# Fitting a helical minibinder to a bacterial MOSC domain-containing protein

The binder covered a surface of this bacterial MOSC domain-containing protein made largely of loops, where aromatic and aliphatic side chains lay among charged residues and exposed backbone. All structures and changes in binding described here came from computation, not experiment.

Target sequence: MSLSADSMTVSRPPDGLELLGTIVRLQVQTSSLKCGTRPRSWYNPEFIRAVPALRLDDGGVTGWDDGDIADVHHRDHPHSKYRGENGLSVGFTGHYARMRDRFGAHLVDGIAGENILVEADQEFAEEELAGGIVIVGEAASIALEAVQHAPPCVEFSKFCADYAFDQPADAMITDTLQYLNLGMRGFYATLADGSPSPASVAIGDAVYRRVR

Starting 68-residue binder: MSRYTEAELEELAEKVAELQLELARRKEPGLSDEDVAELREFYAAYARFIKEPGEVERVYRWLKRKLR

Backbone model:
């Protein structure tokens, strides 16, 4: 179900929605965060850029900061790896708290490069988000669907374990990939079909999950 | 108001980068001089990413504990 901006206020939870939290960080990746080639590839957060707002459309995410800033996963980006899905990513601060407990304080909020970071103390499983996500802003509501866990990569796993170029022991990388999987590292989502496009999100917008 | 001036925050961030490099050298003993130079640039970029004062301080203290 798509929610109309004219039918909602930000002060009351809509029917069938449960509040998850509020947006505290919006980001685009201006280039790939995976650098080099195996086995010496590494994770480089240099290309993560915080922005005050995002615009969402069928092709993915564009940052807005006094002008458009392309996200590398957007269909129209010159170097896009867009494959018709996974063009939008969502993370939660509660997952970062858990990852820091496991790996260390270097996993600061936003370091995984997700487009939308939600302030929420909980850890969410993919199943809890299966009904979709709704973002409620001042002017409009935006539905995200097809929520699925974002598969972790070796580069980010090495970063978590404080390695750069060397291949850590296979068991360490395997354990790290397993820990980061199934939503710990975050989620991909897709703007719902028929949504007003482009749709805008901003810092402070309320984020809900669809229940039932 | 920040507990740190901008110059103090930048100095602390540089210390974080140097500690991360030291940790990497302990974990990856086969790094060449060129590898070390590249990692220094990488950790400097990371330090610029974490420029919120509370996060910089937490990362610094965490690294100090790891390197004891």
């Amino acid at each position: 179900m798509s929610l109309s901006a004219d039918s909602m206020t930000v002060s009351r939870p809509p029917d069938g929605l449960e509040l998850l939290g509020t947006i505290v960080r919006l980001q685009v990746q201006t280039s790939s965060l995976k650098c080099g080639t195996r086995p010496r590839s590494w994770y480089n957060p240099e290309f993560i850029r915080a922005v005050p707002a995002l615009r969402l459309d069928d092709g993915g995410v564009t940052g807005w900061d006094d002008g458009d800033i392309a996200d590398v996963h957007h269909r129209d980006h010159p170097h896009s790896k867009y494959r018709g899905e996974n063009g939008l990513s969502v993370g939660f601060t509660g997952h970062y708290a858990r990852m820091r407990d496991r790996f260390g304080a270097h996993l600061v909020d936003g370091i995984a490069g997700e487009n939308i970071l939600v302030e929420a103390d909980q850890e969410f499983a993919e199943e809890e988000l299966a009904g979709g996500i709704v973002i409620v802003g001042e002017a409009a509501s935006i539905a995200l669907e097809a929520v699925q866990h974002a598969p972790p990569c070796v580069e980010f796993s090495k970063f978590c374990a404080d390695y750069a170029f060397d291949q850590p022991a296979d068991a360490m990388i395997t354990d790290t990939l397993q820990y980061l999987n199934l939503g710990m590292r975050g989620f991909y989502a897709t703007l719902a079909d028929g949504s007003p496009s482009p749709a805008s999100v901003a810092i402070g917008d309320a984020v809900y999950r669809r229940v039932r | 108001m920040s507990r740190y001036t901008e110059a103090e925050l930048e100095e602390l961030a540089e210390k974080v980068a140097e500690l991360q490099l030291e940790l990497a050298r302990r974990k990856e003993p086969g790094l060449s001089d060129e590898d070390v130079a590249e990692l220094r640039e990488f950790y400097a970029a990371y330090a610029r990413f974490i420029k919120e004062p509370g996060e910089v301080e937490r990362v610094y203290r965490w690294l100090k504990r790891k390197l004891r």

At the start, the binder's second helix laid Phe42, Tyr46 and Phe49 across target residues including Trp42, Pro45, Ile111 and Phe159. Its first helix and the following loop met target residues 161–166, and its third helix met 104–109. All mutations below were in the binder.

## Mutant 1

p.Leu23Phe + p.Lys27His + p.Leu39Tyr + p.Phe42Leu came out far behind the starting design in the prediction. Binder Leu23 and Lys27 had rested against target Asp162, Leu39 against Ala164 and Phe165, and Phe42 against the patch around Trp42. The mutant could not be placed reliably, so its new contacts were unknown, and it was dropped.

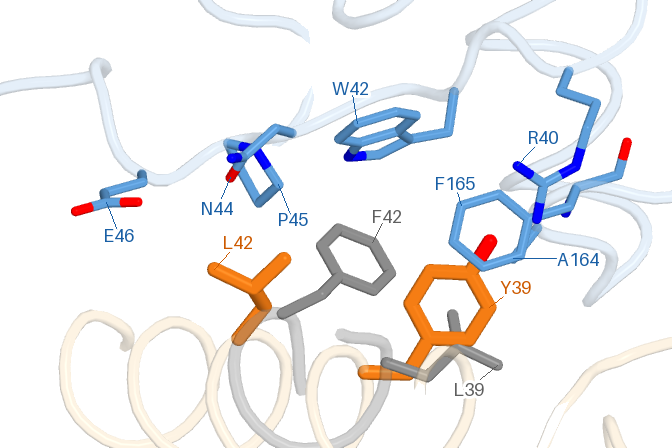
Close-up of p.Phe42Leu + p.Leu39Tyr laid onto the earlier pose, with old side chains gray, new ones orange, and target residues, including Trp42 and Phe165, blue. Each close-up shows one of several predicted models, with close polar atoms joined by dashes; a bond that most other predictions lack is treated as absent in the text.

## Mutant 2

p.Glu38Val + p.Tyr46Leu + p.Val59Tyr + p.Trp62Leu was expected to be a much weaker binder than the start, which was retained. Binder Tyr46 had touched target Pro45, Ile111 and Phe159 and hydrogen-bonded to the His106 backbone, while binder Trp62 covered target residues 104–106. Losing these broad rings may have cost packing, but no dependable arrangement emerged to confirm it.

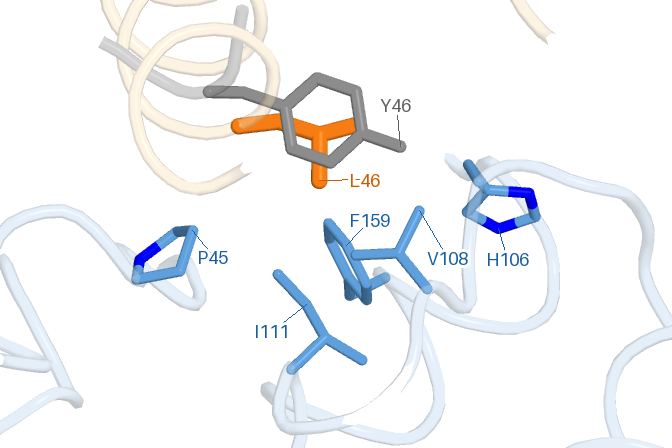
The p.Tyr46Leu site with target Pro45, His106, Ile111 and Phe159.

## Mutant 3

In the prediction, p.Lys27Arg + p.Glu28Met + p.Phe49Thr fell far behind the start and was discarded. Binder Glu28 had hydrogen-bonded to the target backbone at residues 164–166, and Phe49 had nestled against target Ile48, Val108 and Ile111. Methionine is a poor hydrogen-bond partner and threonine is much smaller than phenylalanine. Either could have mattered, though the mutant's placement was uncertain.

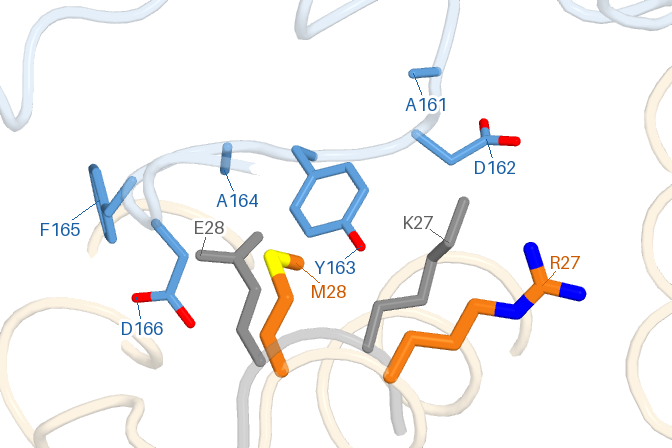
p.Glu28Met + p.Lys27Arg overlaid on the earlier pose beside target residues Ala161 to Asp166.

## Mutant 4

p.Asp35Leu + p.Glu38Asp + p.Phe42Val + p.Glu55Ala was expected to bind far more weakly, leaving the start in place. Leucine could not keep binder Asp35's salt bridge to target Arg40, and valine offered target Trp42 and Pro45 less surface than Phe42 had. Without a trustworthy model of the complex, these remained only possible causes.

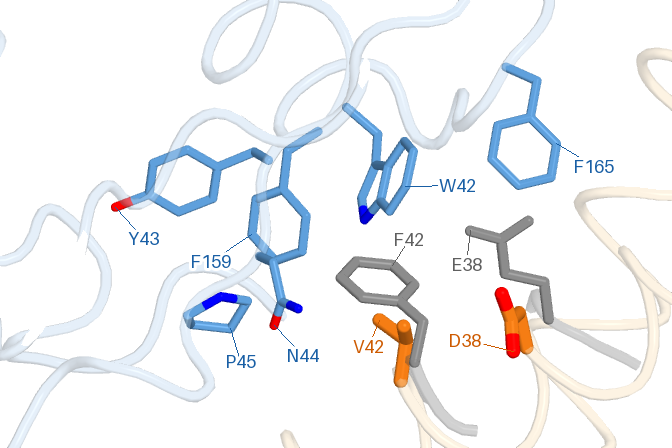
p.Phe42Val + p.Glu38Asp on the earlier pose, near target Trp42, Pro45 and Phe165.

## Mutant 5

p.Lys27Trp + p.Glu28Asn + p.Tyr43Leu + p.Phe49Ile trailed the start by a wide margin in the prediction and was set aside. Binder Tyr43 had only grazed target Ala164, but Lys27 and Glu28 had hydrogen-bonded to that loop's backbone, and Phe49 had covered the target's Ile48 patch. The mutant had no clear binding position, and the loss could not be assigned to one mutation.

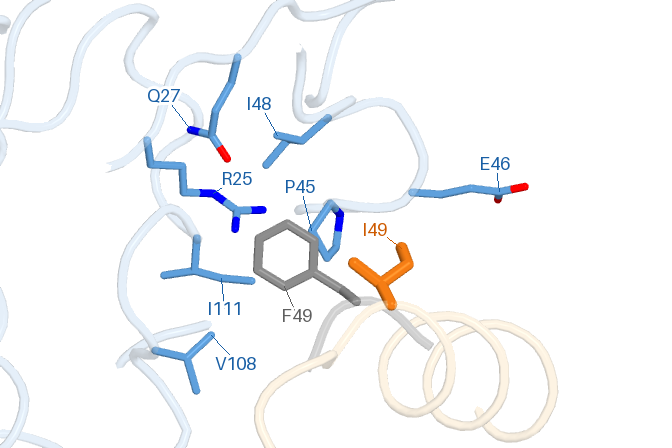
p.Phe49Ile superimposed on the earlier pose, with target Ile48, Val108 and Ile111.

## Mutant 6

With p.Glu28Asn alone, the design was expected to be a much weaker binder, so the start remained the best design so far. Binder Glu28 had hydrogen-bonded to the backbone of target Ala164, Phe165 and Asp166, despite Asp166's like charge. Asn28 merely brushed Ala164. Asparagine is one carbon shorter and probably could not reach the same backbone groups.

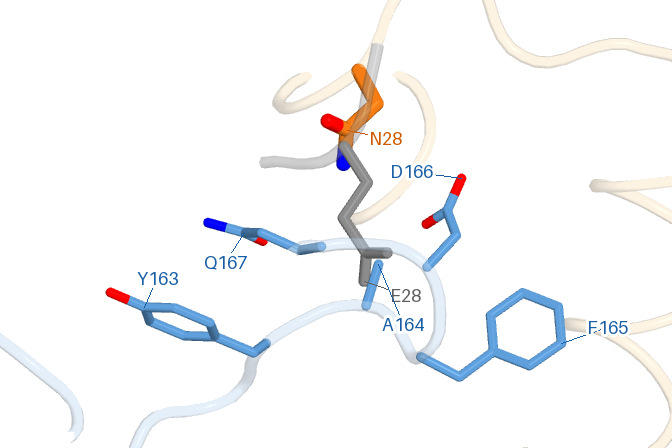
The p.Glu28Asn site beside target residues Tyr163 to Gln167.

## Mutant 7

p.Glu28Asn + p.Pro29Ile + p.Tyr46Phe + p.Ile50Arg came out far behind the start in the prediction and was not kept. Besides repeating Asn28, it removed binder Tyr46's hydroxyl and put a charge where Ile50 had touched target Val108. Its contacts could not be established, and Asn28 alone might have accounted for the result.

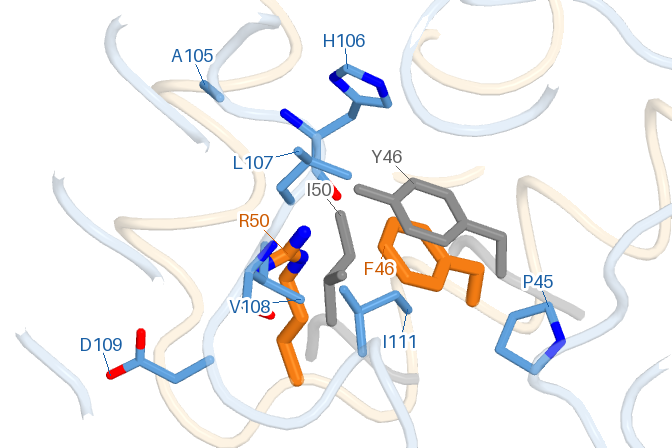
p.Tyr46Phe + p.Ile50Arg laid onto the earlier pose near target Pro45, His106 and Val108.

## Mutant 8

p.Leu31Thr was expected to make a far weaker binder than the start and was dropped. Leu31, in the binder's loop, had only skimmed target Phe165, and the mutant could not be positioned with confidence. So slight a contact did not explain the loss; leucine may have helped shape the loop itself.

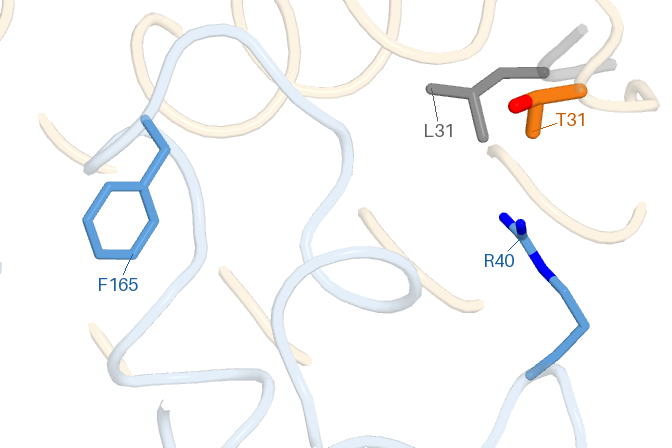
The p.Leu31Thr site with target Arg40 and Phe165.

## Mutant 9

p.Asp35Glu + p.Phe42Arg + p.Ile50Tyr came out ahead in the prediction and became the best design so far. Where binder Ile50 had touched only target Val108, Tyr50 also reached Ile111 and His106, hydrogen-bonding to the latter's backbone. Binder Arg42 kept only target Trp42 from the old packing, and Glu35 barely reached target Arg40.

Nearby, binder Tyr46 shifted toward target Trp42 and moved its hydrogen bond from the target's His106 backbone to its Tyr43 backbone. Binder Arg48 gained a salt bridge with target Glu46. Tyrosine's ring and hydroxyl plausibly suited position 50, where nonpolar surface bordered exposed backbone, but no mutation was tested alone.

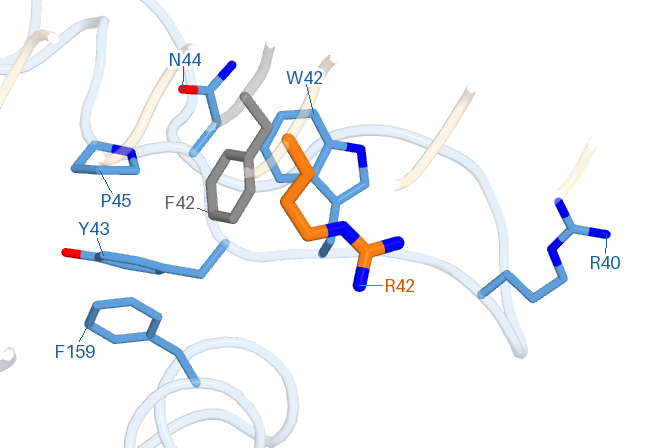
The p.Phe42Arg site with target Arg40, Trp42, Pro45 and Phe159.

## Mutant 10

Adding p.Glu28Gln was expected to give a stronger binder than mutant 9, and it was carried forward. By then, binder Glu28 had no stable target contact. Gln28 lightly touched target Ala164, Phe165 and Gln167. Binder Tyr43 gained a hydrogen bond to target Asp162, while Tyr46 lost its bond to the target backbone. Keeping glutamate's length without its charge may have suited this acidic loop.

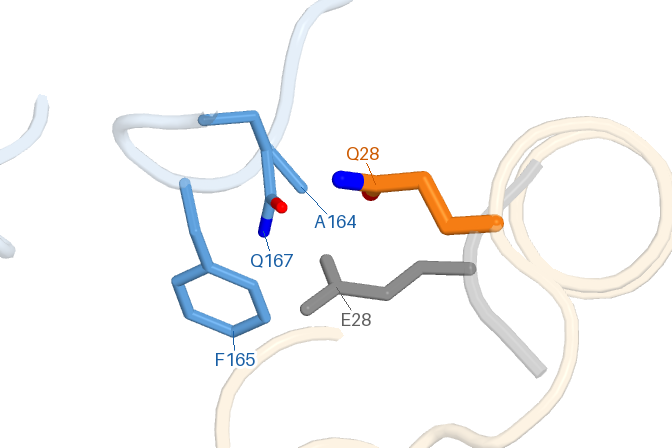
The p.Glu28Gln site beside target Ala164, Phe165 and Gln167.

## Mutant 11

The prediction put p.Tyr46Phe + p.Glu55Ile + p.Val59Leu far behind mutant 10, which was retained. Local contacts explained little: binder Phe46 still met target Trp42, Pro45 and Phe159, Ile55 still met Val108, and Leu59 settled against Ala105 and His106. Elsewhere, binder Lys27 and Arg42 lost hydrogen bonds to the target backbone and Trp62 lost its packing against target His106, suggesting a wider shift in fit.

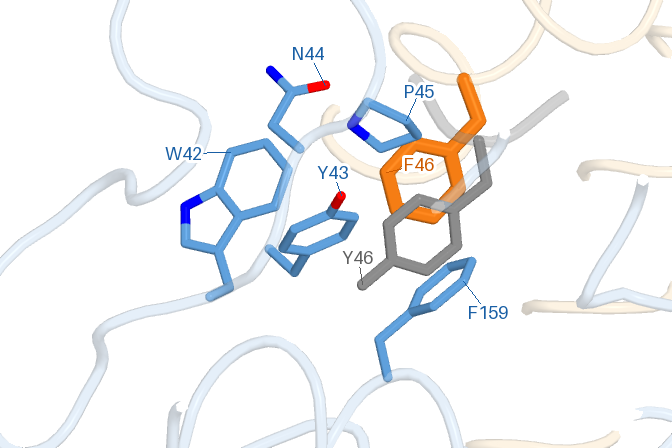
The p.Tyr46Phe site with target Trp42, Pro45 and Phe159.

## Mutant 12

p.Gln20Tyr + p.Lys66Arg + p.Arg68Glu came out about level with mutant 10 in the prediction and was not adopted. None of the replaced residues had been in lasting contact with the target. Binder Arg66 formed a salt bridge with target Asp162, Tyr20 grazed His106 and Asp162, and Glu68 stayed unengaged. Binder Tyr43 lost its hydrogen bond to Asp162, perhaps offsetting the gains.

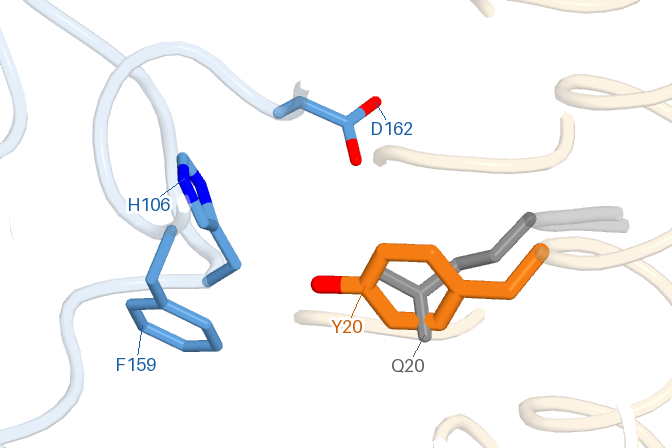
The p.Gln20Tyr site near target His106, Phe159 and Asp162.

## Mutant 13

p.Arg42Trp + p.Ala45Gly + p.Glu52Gly + p.Arg58Trp was expected to be a much weaker binder than mutant 10 and was discarded. Binder Arg42 had hydrogen-bonded to the backbone of target Arg40 and Ala164, and Glu52 had paired with target Arg25. No reliable complex emerged. Losing those side chains may have hurt, as may placing flexible glycines in the central helix.

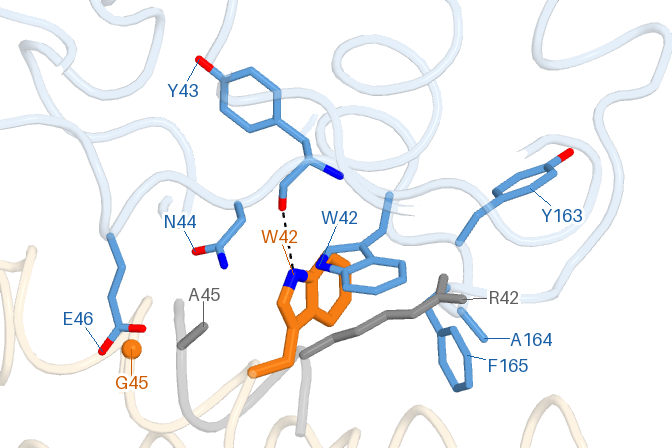
p.Arg42Trp + p.Ala45Gly with target Trp42, Glu46, Ala164 and Phe165.

## Mutant 14

p.Leu39Pro + p.Arg42Lys + p.Val59Ile landed far behind in the prediction, and mutant 10 stayed the best design so far. Binder Leu39 had lain against target Ala164 and Phe165. Proline tends to break helices, and lysine offers fewer hydrogen-bond donors than arginine. Both were plausible causes, but the mutant's placement was unresolved.

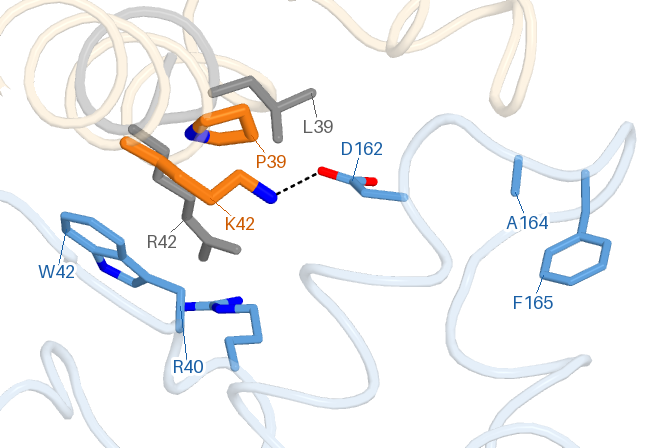
p.Arg42Lys + p.Leu39Pro with target Arg40, Trp42, Ala164 and Phe165.

## Mutant 15

p.Gln20Tyr + p.Glu38Ala + p.Pro53Ala + p.Lys66Arg was expected to be a stronger binder than mutant 10 and replaced it. Binder position 38 traded a salt bridge with target Arg40 for packing against Phe165. Arg66 paired with target Asp162, while Tyr20 and Ala53 made only glancing contacts. Binder Gln28 settled against target Ala164 and hydrogen-bonded to the Phe165 backbone, although binder Leu31, Leu39 and Arg42 gave up some contacts.

Since Tyr20 and Arg66 had brought no net gain in mutant 12, one or both alanines may have contributed. That remained an inference, because mutant 12 also carried p.Arg68Glu.

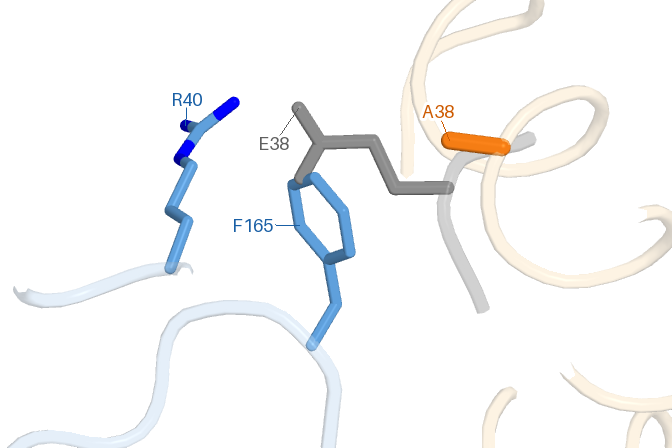
The p.Glu38Ala site with target Arg40 and Phe165.

## What the predictions favored

Mutant 15 was the best design overall, with a confidently modelled interface and much stronger predicted binding than the start. It carried p.Gln20Tyr + p.Glu28Gln + p.Asp35Glu + p.Glu38Ala + p.Phe42Arg + p.Ile50Tyr + p.Pro53Ala + p.Lys66Arg.

Final sequence: MSRYTEAELEELAEKVAELYLELARRKQPGLSDEEVAALRERYAAYARFYKEAGEVERVYRWLKRRLR

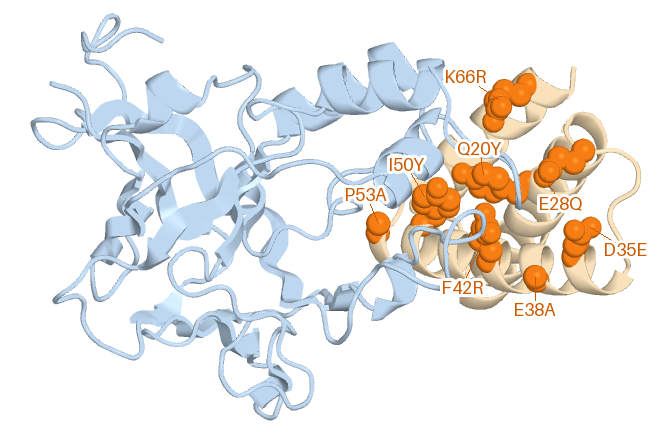
The final complex, with the target pale blue, the binder pale orange and side chains differing from the start as orange spheres.

The predictions favored an aromatic center on the binder: Tyr46 against target Trp42, Pro45 and Phe159, Phe49 and Tyr50 over Val108 and Ile111, and Trp62 along residues 104–106. Around target Phe165, they favored the binder's nonpolar Ala38 and Leu39, long Arg42, and neutral Gln28 reaching the backbone. At the rim, binder Lys27 and Arg66 complemented target Asp162, while Glu35, Arg48 and Glu52 paired with target Arg40, Glu46 and Arg25, respectively.

The clearest changes to avoid were asparagine at binder position 28 and threonine at 31, each unfavorable alone in the starting design. The predictions also disfavored replacing Tyr46, Phe49 or Trp62, or putting glycine or proline into the second helix, though only in mutants that carried other changes too.